A binder for this site on RimI, the ribosomal protein S18 acetylase of Arthrobacter, faces a chemically mixed surface. Acidic and basic side chains lie among aromatic rings across helices, strands and loops, and any polar group that the binder takes away from water needs a new partner.

Target sequence: MTFTLRTATPEDAETLPRLHLAAWKESYGHLLPKEFFETREATMDESVERHRKALAGAYQPVLAHDNAGELVGMAFAAPSRDDDAPCSLELQMIYALRRVHGTGVGQALLDAVIGKDEAYLWVLEDNPRAQAFYRRNGFVPDGRRELLPPEWEELPEIRMVRPAVGG

Starting binder, a 121-residue nanobody: QVQLQESGGGLVQAGGSLRLSCAASGRTFFIEELGWFRQAPGTEREFVAAIHVDDGKQYYADSVKGRFTISIDKAKNTVYLQMNSLKPEDTAVYYCAARSEWSPPSGFSYWGQGTQVTVSS

Structure prediction before any mutation:
Amino acid sequence: MTFTLRTATPEDAETLPRLHLAAWKESYGHLLPKEFFETREATMDESVERHRKALAGAYQPVLAHDNAGELVGMAFAAPSRDDDAPCSLELQMIYALRRVHGTGVGQALLDAVIGKDEAYLWVLEDNPRAQAFYRRNGFVPDGRRELLPPEWEELPEIRMVRPAVGG
Amino acid sequence: QVQLQESGGGLVQAGGSLRLSCAASGRTFFIEELGWFRQAPGTEREFVAAIHVDDGKQYYADSVKGRFTISIDKAKNTVYLQMNSLKPEDTAVYYCAARSEWSPPSGFSYWGQGTQVTVSS
């Protein structure tokens, strides 16, 4: 399978939030109630407008499209927001639809947004596939664990950190 | 950039009430959820309540259900926390927090400076 990467623009505002919701359903659908997803579907127009405004500014994720031109993945990294962050770069989001798992798209997205830099991330404790991907990329748990808000069923997340990679 | 400014804290007797306010300013169109957290000395910051901006759905920690009510005035970009039947264990610094849609799930990433609430017996 081949795919292309590019930086998002405001024209992607219709598709990017739909990708988020689809990826969340695939990754979290067994952990969150159906109402969580129904609410976000019902408010999709508001999400599209927020994305259009955000994409016109500092929010510029990298997108992956398949050969048919369909959006299949995205990633975003930015300066750390944690008070006690282990480093300055945070991988805030990385998603790929299940149908493109194992194709190298996740790796390409990761490399595009963090390169060889030191970085950290938060990942659901109950997401062994994502954690395995991060471990292969040099991320290891740093001992921090937090519960998400009740909207996310208080699911636990762990923090993982990776040192800069040589060349 | 989003700034959050809390107000309404103070000293109140047990059984009393207080209403906290949090005004959000700056690039607030990114904000999907507003909420309240609290921290007592020597403890970790804990979730209190949150409200989803688009549909007004509310979430509460078990320890405050039935006593606290969160609400939002979208026109003013202001979230409120009505705290009734206050107990000494509600004593804490209360922080307003905001989460953007593109943040990860753990991503309450904008925080106010906090307002002190002290409940005496």
């Amino acid at each position: 399978m081949t795919f292309t990467l590019r930086t998002a623009t405001p024209e992607d505002a219709e598709t990017l939030p739909r990708l988020h919701l689809a990826a969340w359903k695939e990754s979290y659908g067994h952990l969150l109630p159906k109402e969580f997803f129904e609410t976000r579907e019902a408010t999709m127009d508001e999400s599209v407008e927020r994305h259009r405004k955000a994409l016109a500014g500092a929010y510029q994720p990298v997108l992956a499209h398949d050969n048919a031109g369909e959006l299949v993945g995205m990633a975003f990294a930015a300066p750390s927001r944690d008070d006690d962050a282990p480093c300055s770069l945070e991988l805030q989001m990385i998603y790929a639809l299940r149908r493109v798992h194992g194709t190298g798209v996740g790796q390409a997205l990761l490399d595009a947004v963090i390169g060889k830099d030191e970085a950290y991330l938060w990942v659901l404790e109950d997401n062994p596939r994502a954690q395995a991907f991060y471990r292969r990329n040099g991320f290891v748990p740093d001992g921090r664990r937090e519960l998400l808000p009740p909207e996310w069923e208080e699911l636990p997340e762990i923090r993982m950190v990776r040192p800069a990679v040589g060349g | 950039q989003v700034q959050l400014q809390e107000s309404g804290g103070g000293l109140v007797q047990a059984g009393g009430s207080l209403r906290l306010s949090c005004a959000a300013s700056g690039r607030t169109f990114f904000i999907e959820e507003l909420g309240w957290f609290r921290q007592a000395p020597g403890t970790e910051r804990e979730f209190v309540a949150a409200i989803h901006v688009d549909d007004g759905k509310q979430y509460y920690a078990d320890s405050v259900k039935g006593r606290f009510t969160i609400s939002i005035d979208k026109a003013k970009n202001t979230v409120y926390l009505q705290m009734n039947s206050l107990k000494p264990e509600d004593t804490a610094v209360y922080y307003c927090a905001a989460r953007s849609e593109w943040s990860p799930p753990s991503g309450f990433s904008y925080w106010g400076q906090g307002t002190q609430v002290t409940v005496s017996s």

Numbering is sequential along each chain and follows no antibody scheme. Each effect comes from comparing predicted interfaces, so structures and outcomes alike are computed, not measured.

At the start, the binder's CDR1 lies along the target helix bearing R50, K53 and A54. CDR2 reaches target T43, E46, R50 and E151, while CDR3 spans from that helix to target R81, W152 and E157. Each variant is built on and compared with the best design so far, called the reference.

## Variant 1: Y59N

The Y59N variant's predicted grip on the target is far looser than before. In the reference, binder Y59 in CDR2 rests against target E151. Asparagine lacks the ring's reach and surface, which may explain the loss, but the variant cannot be placed reliably on the target, so its contacts are unknown. The starting design remains the reference.

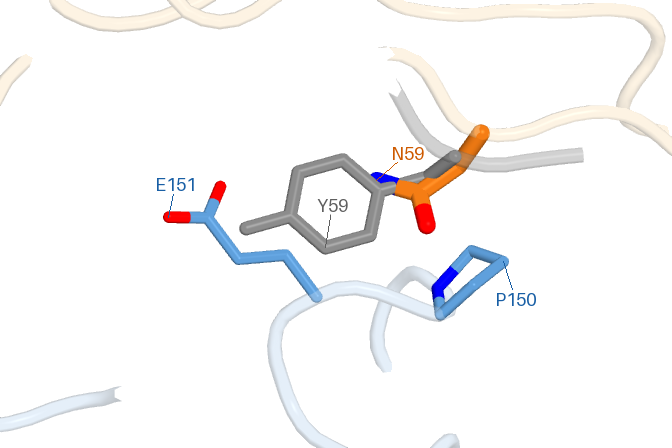
Y59N near target P150 and E151, with the old side chain in gray, the new one in orange and target residues in blue. In every panel, a dashed line is a polar contact in that particular model; the text follows the consensus of the predictions, so the two can differ.

## Variant 2: E33D+W102L+P104N

Grafting E33D+W102L+P104N onto the reference leaves its predicted grip about unchanged. In CDR1, D33 still holds a negative charge near target E151. In CDR3, L102 keeps tryptophan's contact with target Y59 but gives up A54, F76 and M93. Where binder P104 only grazes target Q92, N104 forms a hydrogen bond between their backbones and meets target W24. Binder R99 loses its salt bridge to target E151. Gains and losses may cancel, and the changes are not kept.

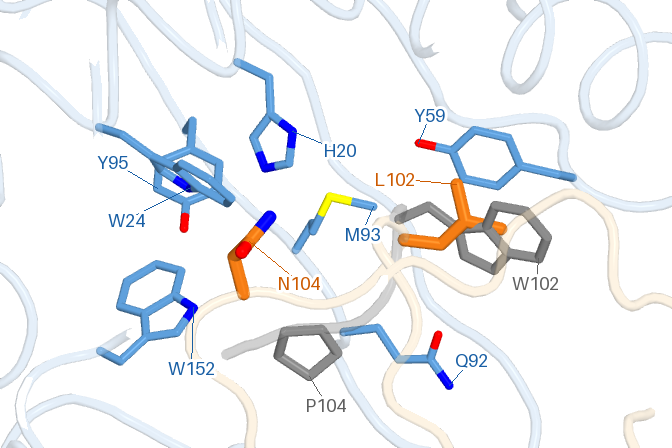
P104N and W102L among target residues including W24, Y59, Q92 and M93.

## Variant 3: F29Y+F30D+S103H

With F29Y+F30D+S103H, the result is a looser predicted binder than the reference. In CDR1, Y29 covers target A54 as well as K53, but D30 abandons A54 and finds no lasting partner. In CDR3, H103 leans on target R81 and Q92 without serine's hydrogen bond to R81. Either loss could be responsible, and the reference stands.

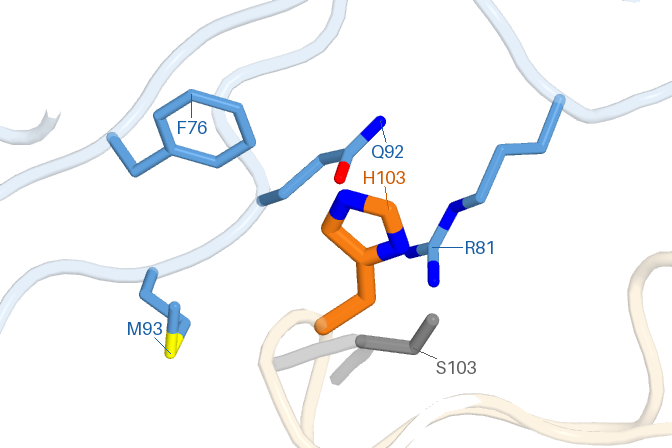
S103H beside target F76, R81, Q92 and M93.

## Variant 4: S106N

In comparison to the reference, the binder carrying S106N shows a gain in predicted affinity. Binder S106 in CDR3 makes a backbone hydrogen bond to target E157. N106 also hydrogen bonds to E157, and fits against both it and target W122. The longer amide plausibly adds contact surface while satisfying the carboxylate, outweighing a lost hydrogen bond between binder S103 and target R81. This variant becomes the reference.

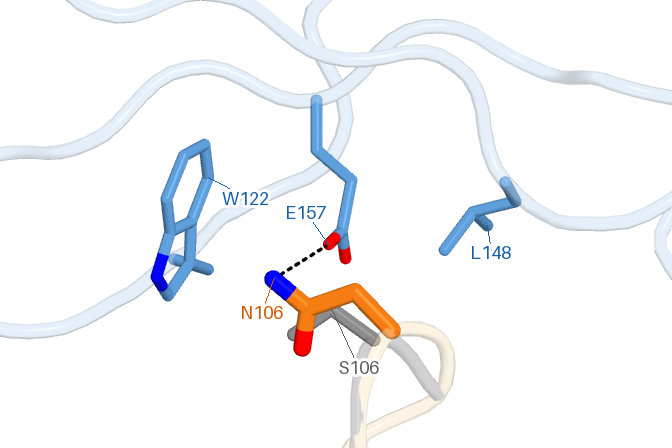
S106N beside target W122, L148 and E157.

## Variant 5: F30I+E32N+W102L

In this model, F30I+E32N+W102L appears to leave the binder better at binding the target. CDR1 positions 30 and 32 make only marginal contact before and after. In the reference, binder W102 touches target Y59 and M93, whereas L102 nestles against target H51, A54 and Y59 and makes a backbone hydrogen bond to Y59.

The whole binder also shifts: its F29 gains a backbone hydrogen bond to target R50, and its H52 leaves target E151. The smaller leucine may permit this seating, but no single change can take the credit. All three are carried forward.

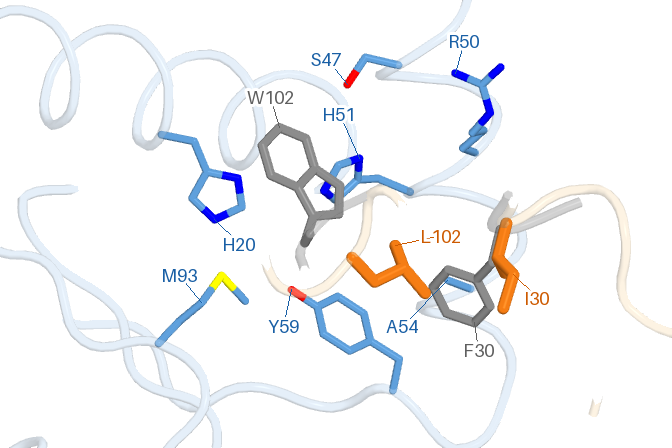
W102L and F30I with target residues including R50, H51, A54, Y59 and M93.

## Variant 6: F29Y

After F29Y, the binder is predicted to bind about as before. Either ring at this CDR1 position lies against target K53 and A54, and the backbone hydrogen bond to target R50 persists, so the added hydroxyl seems to contribute little. Elsewhere, binder S109 gains a hydrogen bond to target R81, while binder R99 loses its salt bridge to target E151. The reference keeps F29.

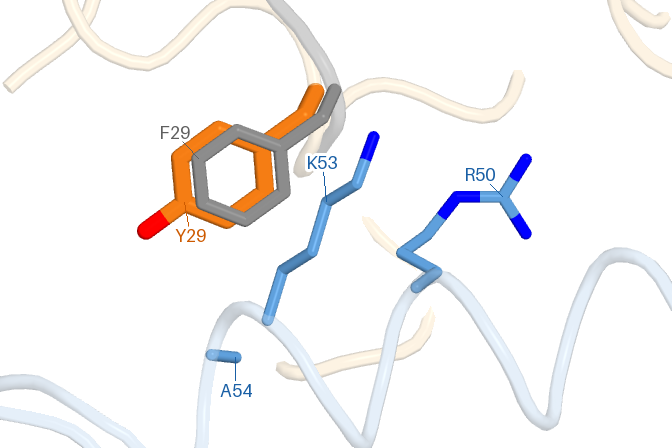
F29Y beside target R50, K53 and A54.

## Variant 7: R99A+S103P+N106P

The R99A+S103P+N106P variant's modelled grip is far looser than before. All three changes lie in CDR3. A99 loses arginine's salt bridge to target E151 and its contact with P149. P103 gives up a hydrogen bond to target Q92, though it gains contact with F76 and a backbone bond to R81. Binder position 106 makes little contact in either structure. Lost polar partners and a loop constrained by prolines could both contribute. The changes are discarded.

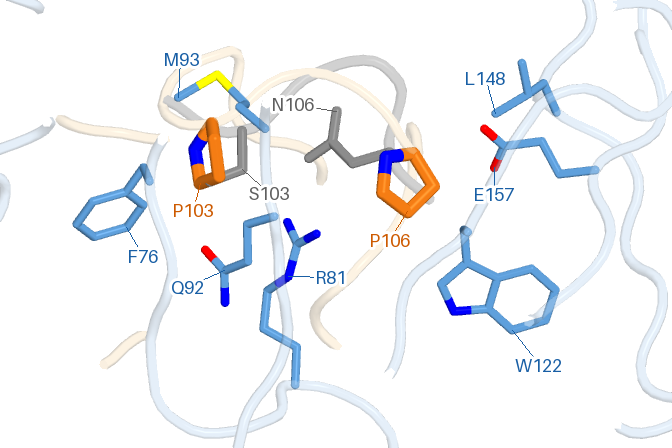
S103P and N106P with target residues including F76, R81, Q92 and L148.

## Variant 8: E101Q

Introducing E101Q into the reference loosens its predicted grip. Q101 in CDR3 keeps glutamate's hydrogen bond to target S47 and its fit against S47, R50 and H51, but cannot form the salt bridge with R50. Because the two side chains have nearly the same shape, the missing charge is the likely cause. E101 stays.

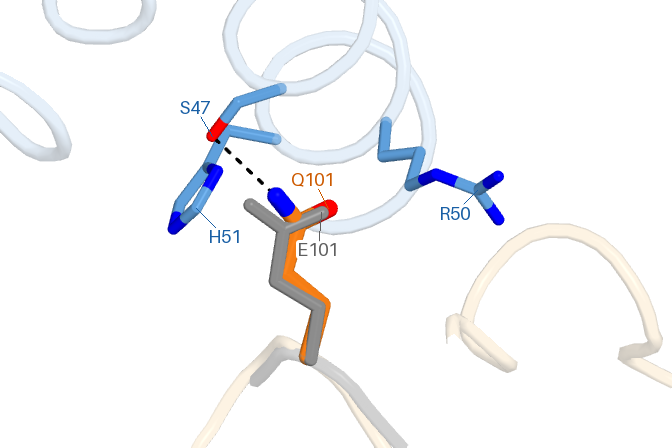
E101Q beside target S47, R50 and H51.

## Variant 9: D54N

The change here is D54N, and the result is a looser predicted binder than the reference. N54 in CDR2 still sits against target T43 and E46, but the salt bridge to target R50 becomes a hydrogen bond. Binder H52 regains target E151, while binder L102 loses target H51. In these surroundings, a neutral amide seems a poorer partner for arginine than a carboxylate. D54 stays.

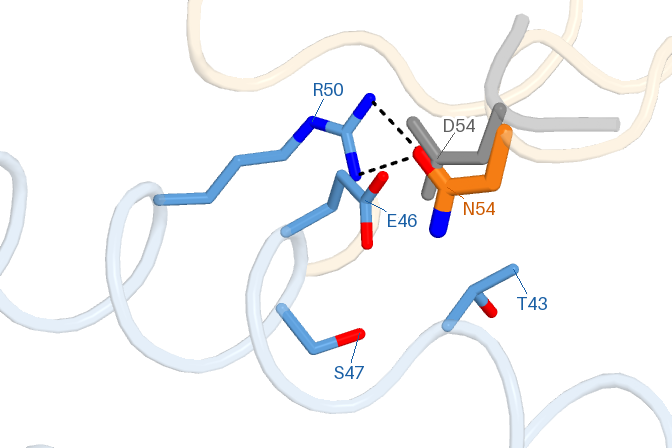
D54N beside target T43, E46, S47 and R50.

## Variant 10: G107R

Compared with the reference, the binder carrying G107R shows a gain in computed affinity. G107 in CDR3 only brushes target L148 and P149. Arginine extends to lie against target W122 and form a salt bridge with E157. A long, positive side chain plausibly suits a spot where an aromatic ring neighbors an acid. Renewed contacts of binder F47 with target P149, and binder H52 with target E151, may help too. This variant becomes the reference.

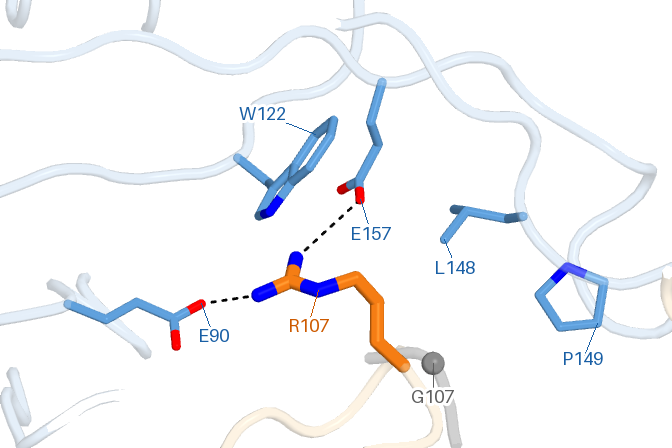
G107R with target E90, W122, L148, P149 and E157.

## Variant 11: F29Y

In this model, F29Y appears to leave the updated reference no better or worse at binding. Y29 again preserves the backbone hydrogen bond to target R50 and the contacts with K53 and A54. The same outcome in two backgrounds suggests that the shared ring does the work. The change is not kept.

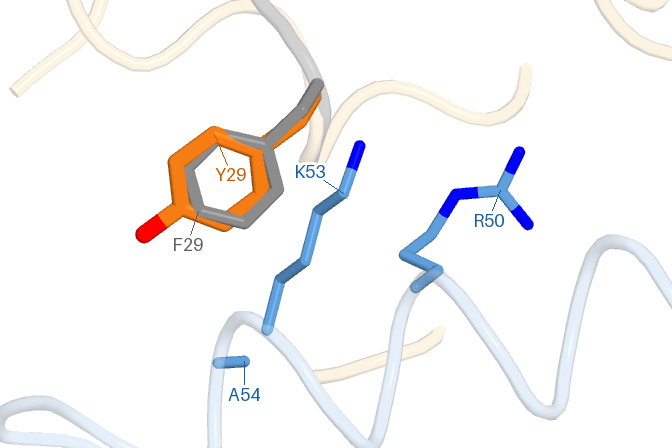
F29Y with target R50, K53 and A54.

## Variant 12: F29Y+H52F+D54P

After F29Y+H52F+D54P, the binder is expected to bind much as before. Y29 stays on target K53 and A54 but loses the backbone bond to R50. In CDR2, F52 touches target E151 without histidine's hydrogen bond, and P54 forfeits the salt bridge to target R50, scarcely reaching the helix. Binder D55 moves from target T43 to T39, and binder Y59 picks up target P150. These contacts do not explain why the polar losses cost so little. The reference is unchanged.

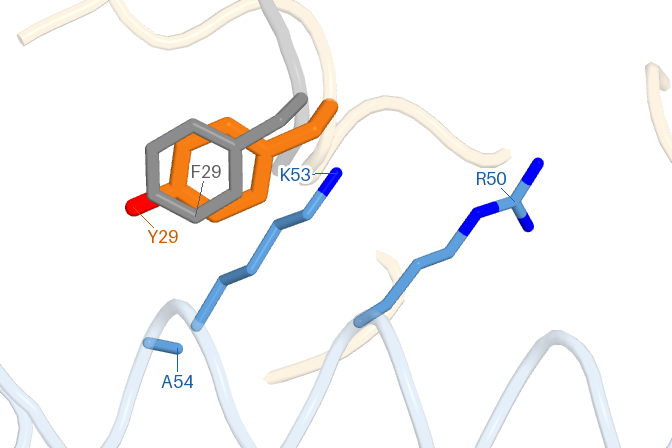
The F29Y change next to target R50, K53 and A54.

## Variant 13: F29L+D54S+L102D

The F29L+D54S+L102D variant's predicted hold on the target is far looser than before. L29 has no stable contact where phenylalanine engages target R50, K53 and A54. S54 keeps target T43 but loses E46 and the R50 salt bridge. D102 still touches target Y59, but without the backbone bond or leucine's contacts with H51 and A54. All three CDRs thus lose contacts on the same helix, and a carboxylate in leucine's place probably adds a desolvation cost. None is kept.

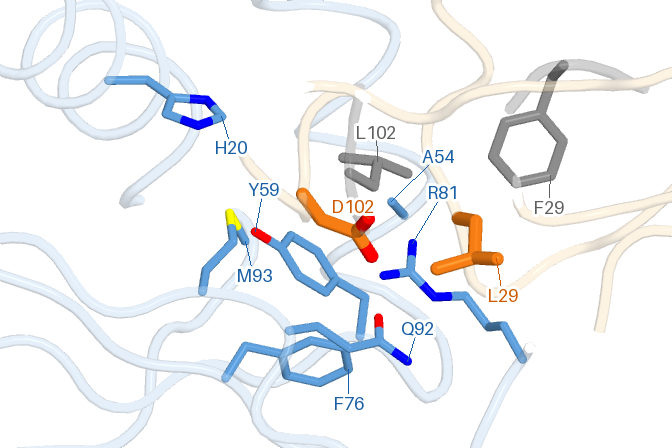
L102D and F29L with target residues including A54, Y59, F76 and M93.

## Variant 14: E33S+E101D+N106P

Grafting E33S+E101D+N106P onto the reference loosens its modelled grip. S33 removes a negative charge near target E151, which should in principle ease repulsion. D101 retains the hydrogen bond to target S47 and the salt bridge to R50, but the shorter side chain loses its close fit along S47, R50 and H51. P106 keeps target W152 but lacks asparagine's hydrogen bond to E157. These losses may outweigh any relief, and the reference stands.

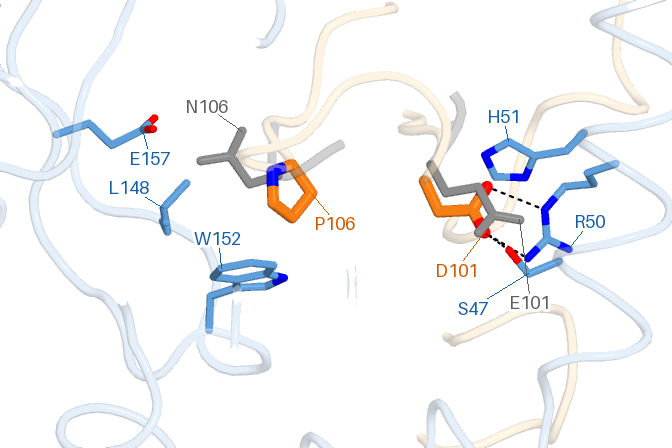
E101D and N106P with target residues including S47, R50, H51, W152 and E157.

## Variant 15: D54P

Evaluated alone, D54P gives a far looser predicted binder than the reference. Proline touches target T43 but loses E46 and the salt bridge to R50, and it may also distort CDR2. The same change is tolerated alongside F29Y+H52F in variant 12, so its cost appears to depend on context. Since F29Y alone is neutral, nearby H52F is a plausible source of compensation, though no variant isolates it. D54 stays.

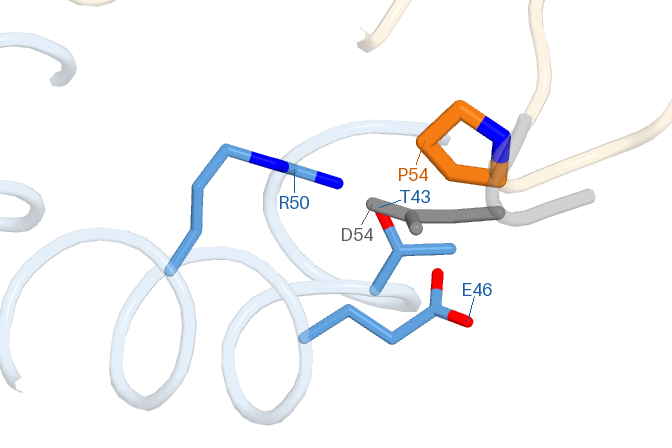
D54P beside target T43, E46 and R50.

## Variant 16: N106P

Relative to the reference, the binder carrying N106P shows a loss of predicted affinity. P106 rests on target L148 and W152 but has no donor for asparagine's hydrogen bond to E157. Binder L102 also loses its backbone bond to target Y59, suggesting that proline disturbs more of CDR3 than its own position. This change could account for some of the outcome in variant 14. N106 stays.

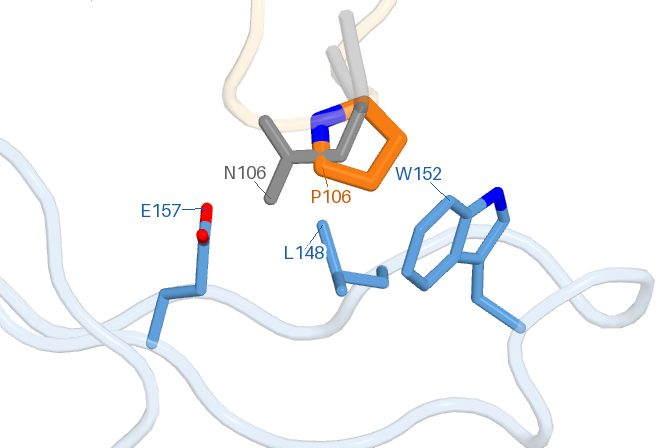
N106P beside target L148, W152 and E157.

## Variant 17: F29M+I30M+Y110D

In this model, F29M+I30M+Y110D appears to leave the binder far worse at binding. M29 keeps target K53 but loses A54 and the backbone bond to R50, while M30 moves onto target K53 and A54. At the end of CDR3, binder Y110 lies against target R81, whereas D110 makes no lasting contact despite its complementary charge. Removing the aromatic rings may be the cost, which a new salt bridge from binder R107 to target D82 does not repay. The changes are discarded.

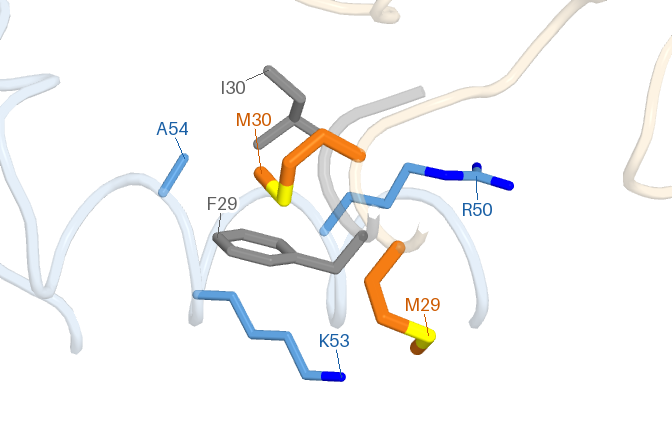
F29M and I30M beside target R50, K53 and A54.

## Variant 18: P104S

After P104S, the binder is predicted to bind about as before. This CDR3 position trades proline's contact with target Q92 for a hydrogen bond to target E90. Nearby, backbone bonds from binder L102 to target Y59 and from binder S103 to target R81 disappear. The exchange seems roughly even, and the reference keeps P104.

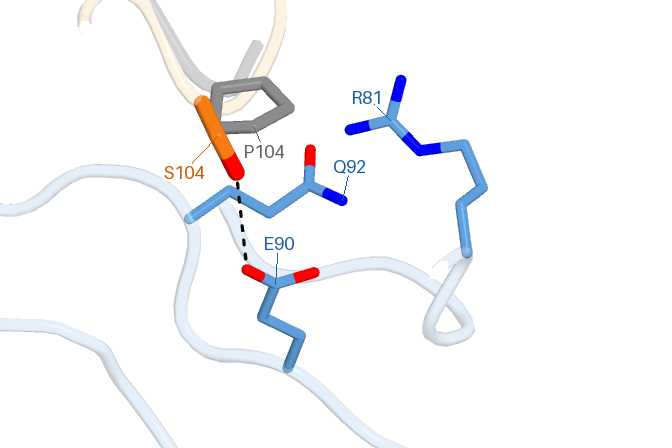
P104S beside target R81, E90 and Q92.

## What the predictions favor

The best design is variant 10, which carries F30I+E32N+W102L+S106N+G107R. It is predicted to bind far better than the start, and its interface is modelled with confidence.

Final sequence: QVQLQESGGGLVQAGGSLRLSCAASGRTFIINELGWFRQAPGTEREFVAAIHVDDGKQYYADSVKGRFTISIDKAKNTVYLQMNSLKPEDTAVYYCAARSELSPPNRFSYWGQGTQVTVSS

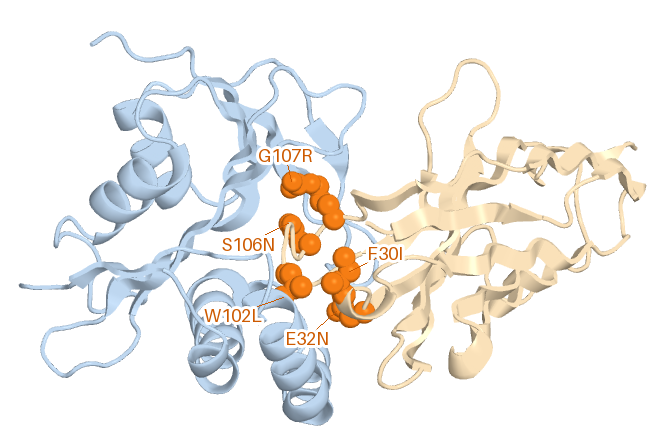
The final complex, with the target in pale blue, the binder in pale orange and side chains that differ from the start as orange spheres.

Along the target helix, the predictions favor acidic partners for R50, supplied by binder D54 and E101. Beside them, they favor an aromatic ring at binder position 29, either phenylalanine or tyrosine, against target K53 and A54. A hydrophobic residue suits binder position 102 near target Y59, although leucine brings a predicted gain only together with F30I+E32N.

At target W122 and E157, single changes support a hydrogen-bonding amide at binder position 106 and arginine at 107. The predictions also favor keeping binder Y59 against target E151 and, on weaker evidence from combined changes, binder R99, S103 and Y110. Binder position 104 accepts either proline or serine.

The changes to avoid are neutralizing binder D54 or E101, putting proline at 106 or on its own at 54, and replacing the ring at 59 with a small amide. Aspartate at binder positions 30, 102 and 110 is also suspect, since it appears only in combinations with lower predicted affinity.